# Side-chain swaps in a minibinder against a DUF2203 family protein

The target is a DUF2203 family protein from Acidobacteriota.

Target sequence: MPQRNPNQQKPRIFTLEEARQLVPWLMEASREAEARVFEIQQKAKDTRGAQTRSQRIIQYWAETVTKLGAEPKQPFTVDFDSGKDYFCWEYPEEDIYFRHDYHLGYAGRYRIEDSE

Starting binder: MRYTPEEIVEIAKELVLEKYPDADPDSFEFYSLIREGDTDIYYVTYFVKTPEEDAWVRVRIPVLEDGSVEYKIAWFAAETYDRILREAREELR

Co-folded model of the target and the binder:
């Protein structure tokens, strides 16, 4: 069973309202990361070098999301631990519309308003 | 919106397959639309197998006010990004 490093920040538990308040920041961070990756890969002559530079951009994005207390997933999906499941946001969604069980992941997303 | 999701997927497929014939033609899907000022920016994804790992590819398609269309692509190799995400969480202490 994986254990947290004792020096890592604890995962934050979010209400839907708290998670939604972060969406504007996540929109901007994700937009910048995506734009930078596109620029790198568009201009690169060396595929390996472009991938390495792109990976550093994604790592920075993931660290930013983690510092906010959320969990970064495949770029650019962010999960917010609600205490019983995840609220799920994916760039460029304008708000948080979906949630999924802890064990189902993105593929198990359902609409908050339709399922409640 | 200047194009429906179905229309932009067909546009993306034509543009991409002309230059990147390894793209799986059945994998093109509408992803999203972002509006920035007078520009509609459509995103379409497609899938490709590589010798090292499978990748999905985002196609960014800005449609300008005059209707002109250009595109750029970016590869997102799924297994590589899973490793990066794990490492980012482990480095924050």
């Amino acid at each position: 069973m994986p254990q947290r490093n004792p020096n890592q920040q604890k995962p934050r538990i979010f209400t839907l309202e708290e998670a939604r308040q972060l969406v504007p920041w996540l929109m901007e961070a994700s937009r910048e990361a995506e734009a930078r990756v596109f620029e790198i890969q568009q201009k690169a002559k060396d595929t390996r070098g472009a991938q390495t530079r792109s990976q550093r951009i994604i790592q920075y994005w993931a660290e930013t999301v983690t510092k906010l207390g959320a969990e970064p997933k495949q770029p650019f999906t962010v999960d917010f631990d609600s205490g019983k499941d995840y609220f799920c946001w994916e760039y460029p969604e304008e708000d948080i519309y979906f949630r999924h069980d802890y064990h189902l992941g993105y593929a198990g997303r359902y609409r908050i308003e339709d399922s409640e | 919106m200047r194009y429906t999701p179905e229309e932009i997927v067909e546009i993306a497929k034509e543009l991409v397959l002309e230059k990147y014939p390894d793209a799986d033609p059945d994998s093109f899907e509408f992803y999203s639309l972002i509006r920035e000022g007078d520009t509609d920016i459509y995103y379409v994804t497609y899938f490709v197998k590589t010798p090292e790992e499978d990748a999905w590819v985002r196609v960014r398609i800005p449609v300008l006010e005059d209707g002109s269309v250009e595109y750029k692509i970016a590869w997102f190799a799924a297994e590589t990004y899973d490793r990066i995400l794990r490492e980012a969480r482990e480095e924050l202490r």

All structures and binding outcomes here are computed predictions, not measurements.

## Design 1: A78M + E90I + L92D

In the starting binder, our first template, Ala78 makes a backbone hydrogen bond to target Gln74, Glu90 grazes target Gln8, and Leu92 rests against target Glu63, Thr66 and Lys67. With these swaps, the predicted verdict is impaired binding. No reliable pose emerges, so contacts can't explain the loss.

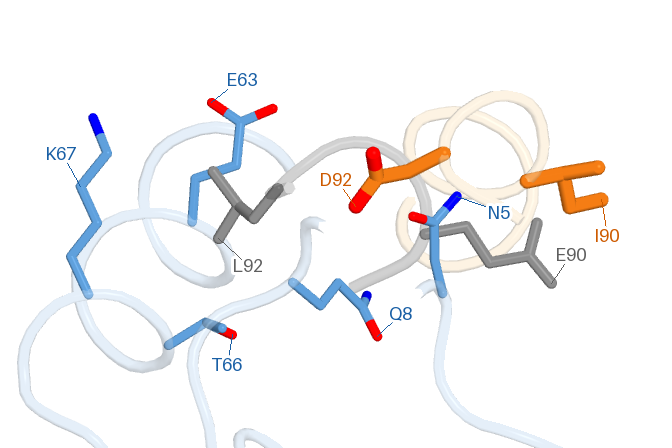
L92D and E90I overlaid on the earlier pose near target Gln8, Glu63, Thr66 and Lys67, with old side chains gray, new ones orange and target residues blue. In every panel, a dashed line is a polar contact in that particular model; the discussion ignores those that don't recur across predictions.

## Design 2: W75M + R93L

Binder Trp75 hydrogen-bonds through its backbone to target Gln41, while Arg93 brushes the target's N-terminal stretch. The pair seems to enhance predicted affinity and becomes the template. Met75 keeps that bond and adds another to target Gln51; Leu93 finds no lasting partner. The extra bond may help, but neither swap is tested alone.

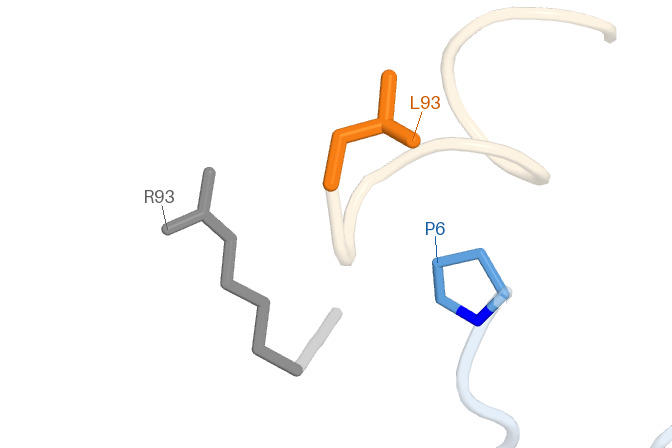
R93L near target Pro6, with the old binder overlaid on the new pose.

## Design 3: Y31F + R58N + L92F

Binder Tyr31 hydrogen-bonds to target Glu90, Arg58 forms a salt bridge with target Glu34, and Leu92 has no steady partner in this template. In this model, the swaps appear to leave the binder much worse at binding. The pose is uncertain, though removing a hydroxyl and a positive charge beside two glutamates is a plausible cause.

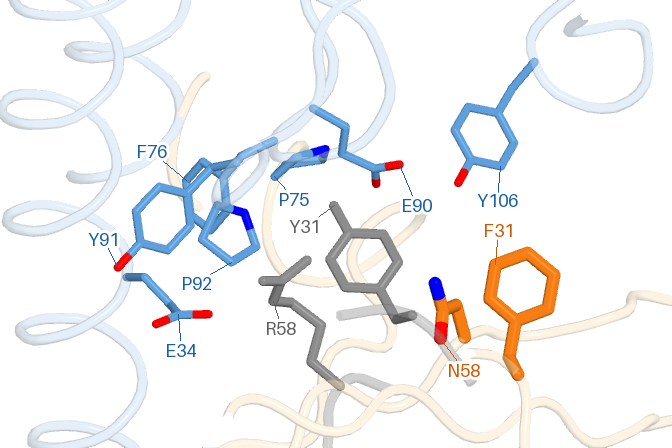
R58N and Y31F overlaid on the earlier pose near target Glu34, Phe76 and Glu90.

## Design 4: Y43H + K72L + L85I

Binder Tyr43 hydrogen-bonds to target Glu34, Lys72 lies against target Phe38 and Gln42, and Leu85 touches target Trp61, Pro72 and Lys73. Assuming the binder acquires all three swaps, the complex is predicted to be far more stable, making this the template.

His43 only grazes the target, and Leu72 keeps the lysine's partners. Ile85 reaches target Ile58, Ala62 and Pro72 through Pro75. Better hydrophobic fit at binder positions 72 and 85 could explain the gain.

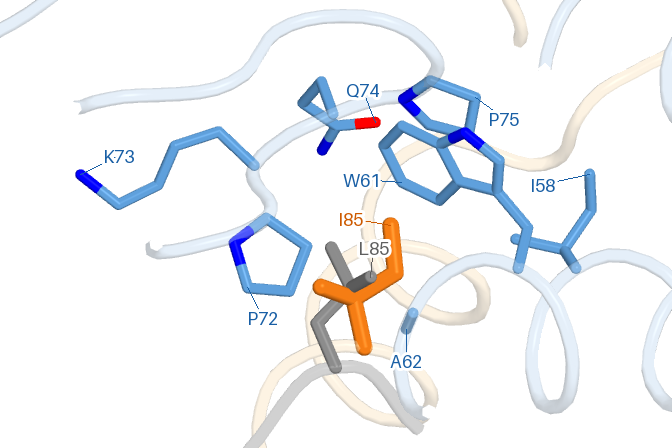
L85I among target Ile58, Trp61, Ala62 and Pro72 through Pro75.

## Design 5: F76N + T80F

Binder Phe76 nestles against the target's Val37, Ile58, Pro75 and Phe76, while Thr80 touches target Gln55. We'd expect this variant to bind much more weakly than the template. Phe80 still meets Gln55, but Asn76 trades the hydrophobic patch for a hydrogen bond to target Gln51. The pose shifts and binder Arg58 loses its salt bridge, probably because a small amide cannot replace the ring as an anchor.

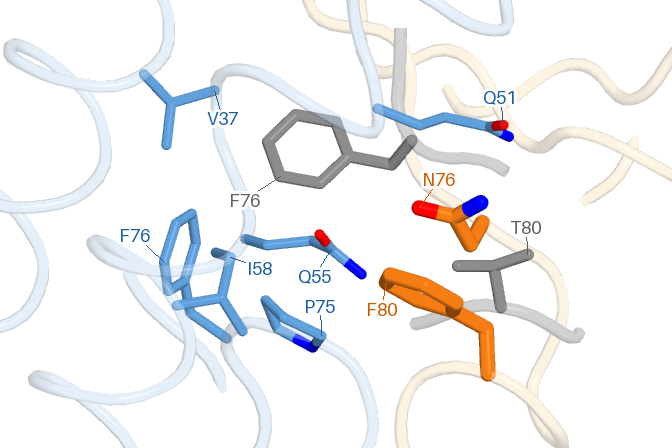
F76N and T80F with target Val37, Gln51, Gln55, Ile58, Pro75 and Phe76.

## Design 6: I84V + I85F + L93E

Binder Ile84 touches target Gln55 and Gln59, Ile85 sits among target Ile58, Ala62 and Pro72 through Pro75, and Leu93 meets target Gln9. If these swaps are introduced, the computed verdict is severe impairment. The binder shifts, Val84 barely reaches Gln55, and neither Phe85 nor Glu93 holds a contact. The ring may be too bulky for the isoleucine's site.

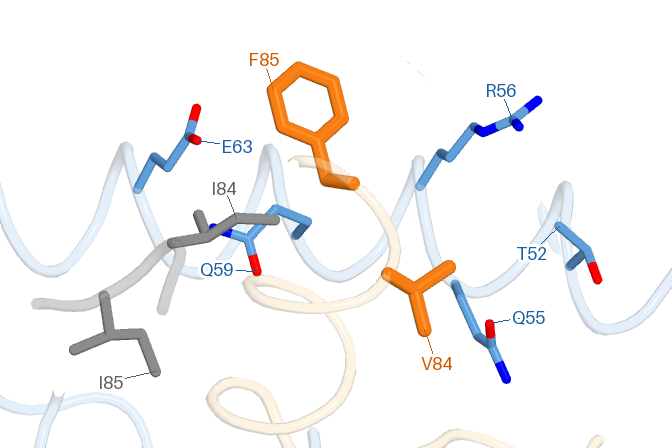
I85F and I84V near target Gln55, Gln59 and Glu63, with the old binder overlaid on the new pose.

## Design 7: A78W + Y81M

Binder Ala78 bonds through its backbone to target Gln74, and Tyr81 lies against target Gln55, Ile58 and Pro75. The pair seems to diminish predicted affinity sharply. Met81 still reaches Ile58 and Pro75, but Trp78 loses the backbone bond and the pose moves. Either added bulk at 78 or the missing ring at 81 could be responsible.

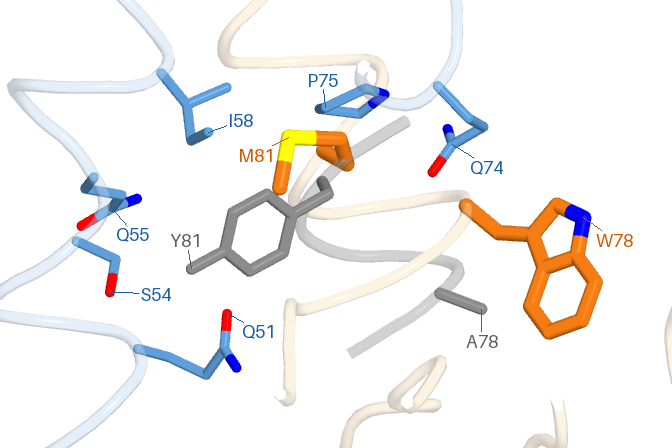
Y81M and A78W with target Gln55, Ile58, Gln74 and Pro75.

## Design 8: I73Q + D82E + L92F

Binder Ile73 skims target Phe38 and Gln41, Asp82 skims target Gln74, and Leu92 rests on target Glu63, Thr66 and Lys67. In this model, the swaps appear to leave a far poorer binder. Without a dependable pose, the cause stays open.

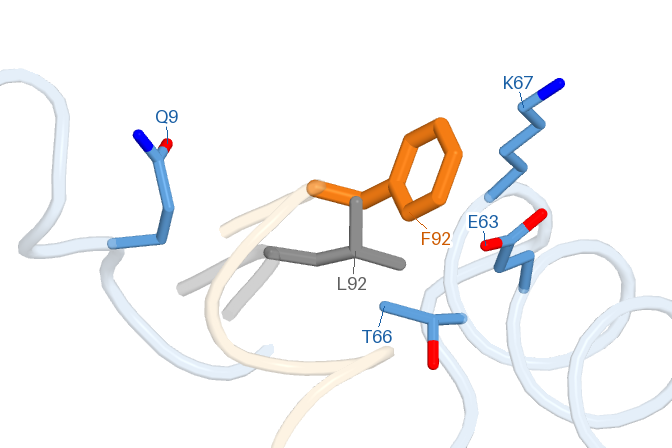
L92F with target Gln9, Glu63, Thr66 and Lys67.

## Design 9: I84V + I85L

Binder Ile84 contacts target Gln55 and Gln59, while Ile85 spans target Ile58, Ala62 and Pro72 through Pro75. With both swaps, the modelled complex is much less stable. In a shifted pose, Val84 keeps only Gln59 and Leu85 only Pro72. Both remain hydrophobic, which suggests that size and branching matter here.

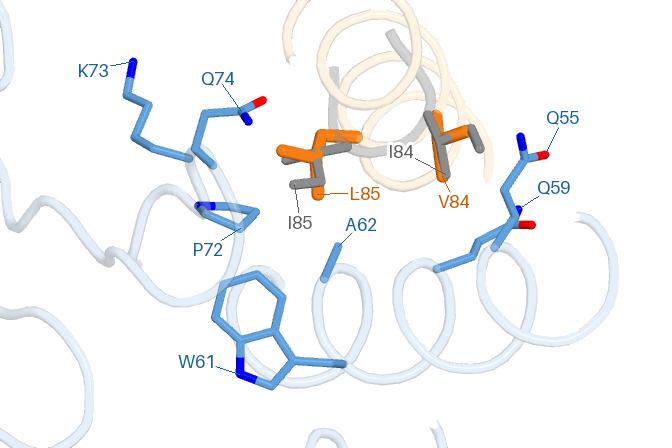
I85L and I84V with target Gln55, Gln59, Ala62 and Pro72.

## Design 10: R89I + L92T

Binder Arg89 forms a salt bridge with target Glu71, and Leu92 touches target Glu63, Thr66 and Lys67. We'd expect binding far weaker than the template's. Ile89 meets target Pro72 instead, Thr92 drops Glu63, and the two chains' Phe76 rings part. The lost charge pair and thinner packing may both contribute.

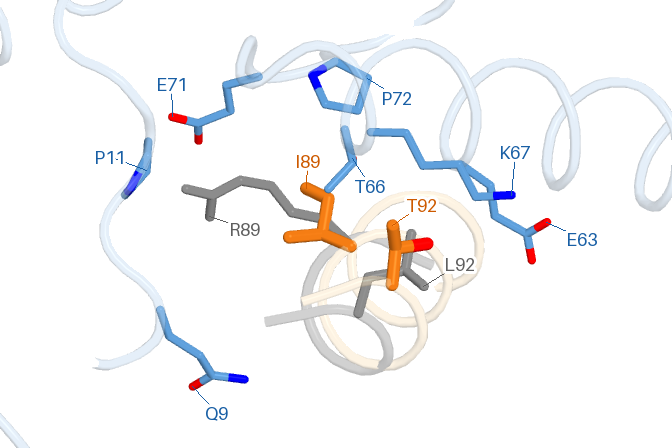
L92T and R89I with target Glu63, Thr66, Lys67, Glu71 and Pro72.

## Design 11: T80S + Y81W + L92Q

Binder Thr80 touches target Gln55, Tyr81 touches target Gln55, Ile58 and Pro75, and Leu92 touches target Glu63, Thr66 and Lys67. The predicted verdict on these swaps is a large impairment. Trp81 spreads onto target Trp61 and Ala62 and bonds to target Lys73's backbone, but Ser80 loses contact and Gln92 keeps only Lys67. The pose shifts and binder Arg58's salt bridge breaks, so the local gains apparently don't cover the losses.

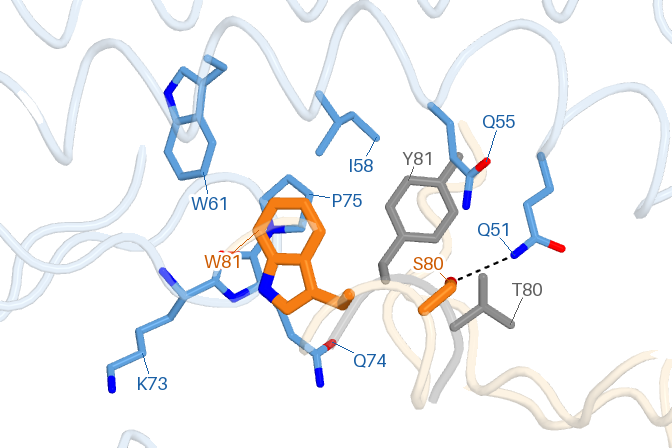
Y81W and T80S with target Gln55, Ile58, Trp61, Lys73 and Pro75.

## Design 12: P51E + L72R + I84F

Binder Pro51 has no regular partner, Leu72 lies on target Phe38 and Gln42, and Ile84 on target Gln55 and Gln59. Together the swaps seem to diminish predicted affinity greatly. No trustworthy pose results, so crowding by the larger side chains is only a guess.

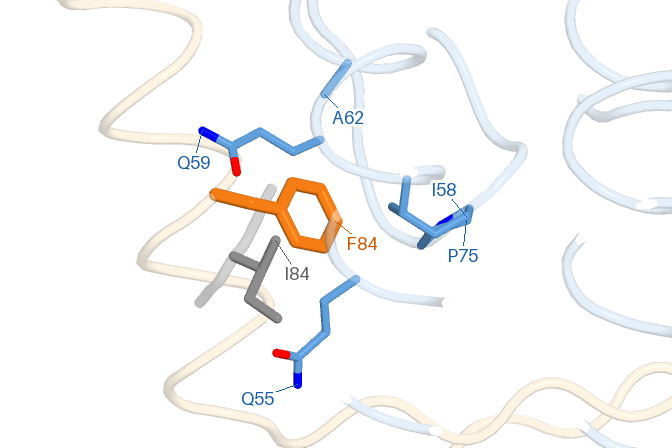
I84F with target Gln55, Ile58, Gln59, Ala62 and Pro75.

## Design 13: V9I + Y31K

Binder Val9 makes no steady target contact, while Tyr31 now hydrogen-bonds to target Glu34 and touches target Pro92. In this model, the pair appears to improve binding, and it becomes the template.

Ile9 stays out of contact and Lys31 merely brushes target Tyr106. Elsewhere, binder Lys19 gains a hydrogen bond to target Gln41's backbone, and Ser32 gains one to target Glu90. A positive charge may suit this acidic region, but the swapped residues' own contacts don't explain the gain.

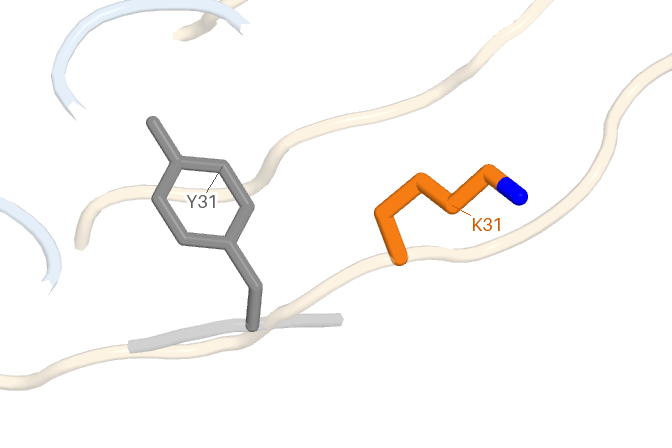
Y31K with the old binder overlaid on the new pose and no target residue close enough to draw.

## Design 14: W56T + F76V

Binder Trp56 covers target Gln74 and Pro75, and binder Phe76 covers the target's Val37, Ile58, Pro75 and Phe76. Assuming both swaps are made, the complex is predicted to be less stable. Thr56 hydrogen-bonds to Gln74, and Val76 retains only Ile58. Neither reaches Pro75, so lost aromatic packing is the likely cost.

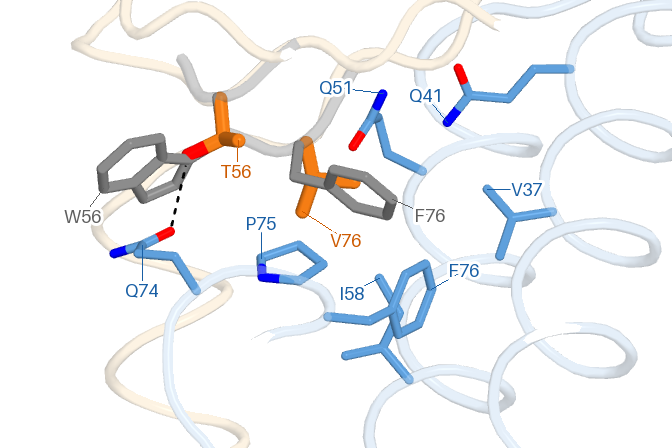
F76V and W56T with target Val37, Ile58, Gln74, Pro75 and Phe76.

## Design 15: H43Y + A77S

Binder His43 now hydrogen-bonds to target Glu34 and leans on target Tyr91 and Pro92; Ala77 has no lasting contact. We'd expect binding on par with the template's, and the template stays. Tyr43 keeps the packing without the hydrogen bond, while Ser77 remains unengaged. Either ring seems adequate, hinting that design 4 owes more to its other swaps.

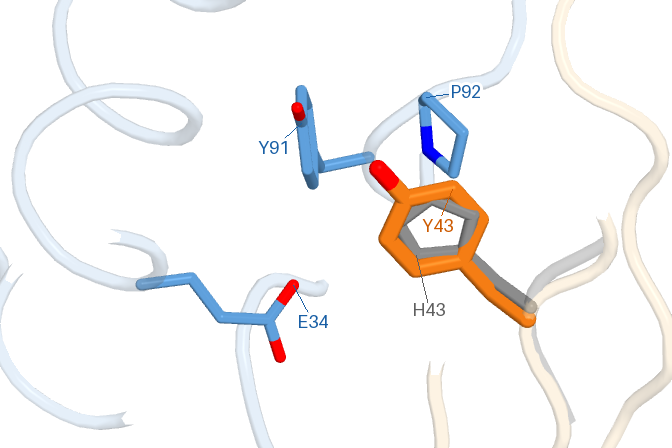
H43Y with target Glu34, Tyr91 and Pro92.

## Design 16: I34V + M75F

Binder Ile34 rests on target Glu90, Pro92 and Glu93, and Met75 bonds through its backbone to target Gln41. The swaps seem to leave predicted affinity intact and are not carried forward. Both new residues keep those contacts. Position 75 probably tolerates the change because its bond uses the main chain.

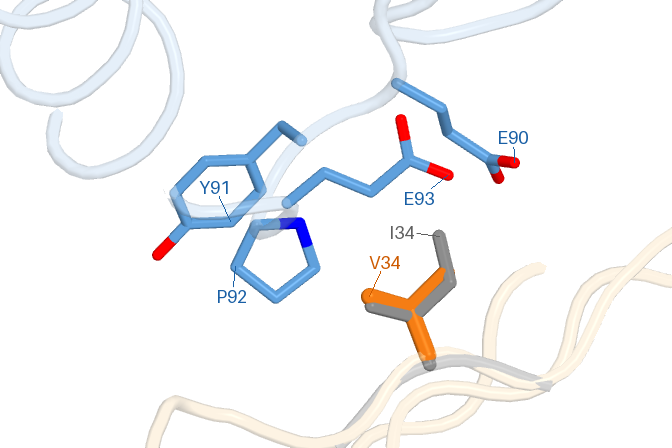
I34V with target Glu90, Tyr91, Pro92 and Glu93.

## The resulting binder and what the target wants

Design 13 is the best overall, with predicted binding far better than the start's. It carries V9I + Y31K + Y43H + K72L + W75M + L85I + R93L.

Final binder: MRYTPEEIIEIAKELVLEKYPDADPDSFEFKSLIREGDTDIYHVTYFVKTPEEDAWVRVRIPVLEDGSVEYLIAMFAAETYDRIIREAREELL

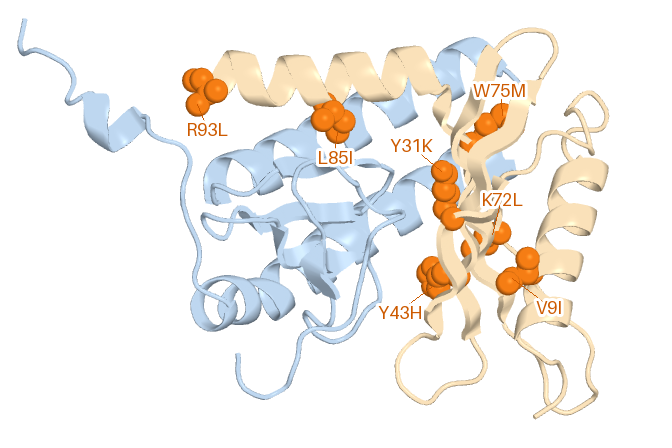
The whole final complex, with the target pale blue, the binder pale orange and side chains that differ from the start as orange spheres.

Since the swaps all come in groups, preferences at single positions are inferences. The predictions favor aromatics at binder positions 56, 76 and 81 around target Pro75, with the last two also covering target Ile58. They favor isoleucines at binder 84 and 85, Leu72 against target Phe38, and Leu92 against target Thr66 and Lys67.

On the polar side, they favor binder Arg58, which bridges target Glu34 and Glu90 in the final complex, supported by hydrogen bonds from binder Ser32, His43 and Thr45. Its bridge to Glu34 disappears in every shifted pose. There is some freedom at binder 34 (Ile or Val), 43 (His or Tyr) and 75 (Met or Phe).

The predictions argue against small or polar residues at binder 76, bulky rings at 78, 84 or 85, and removing the arginines at 58 or 89. Even conservative swaps at 84 and 85 deserve caution, because the whole pose can move with them.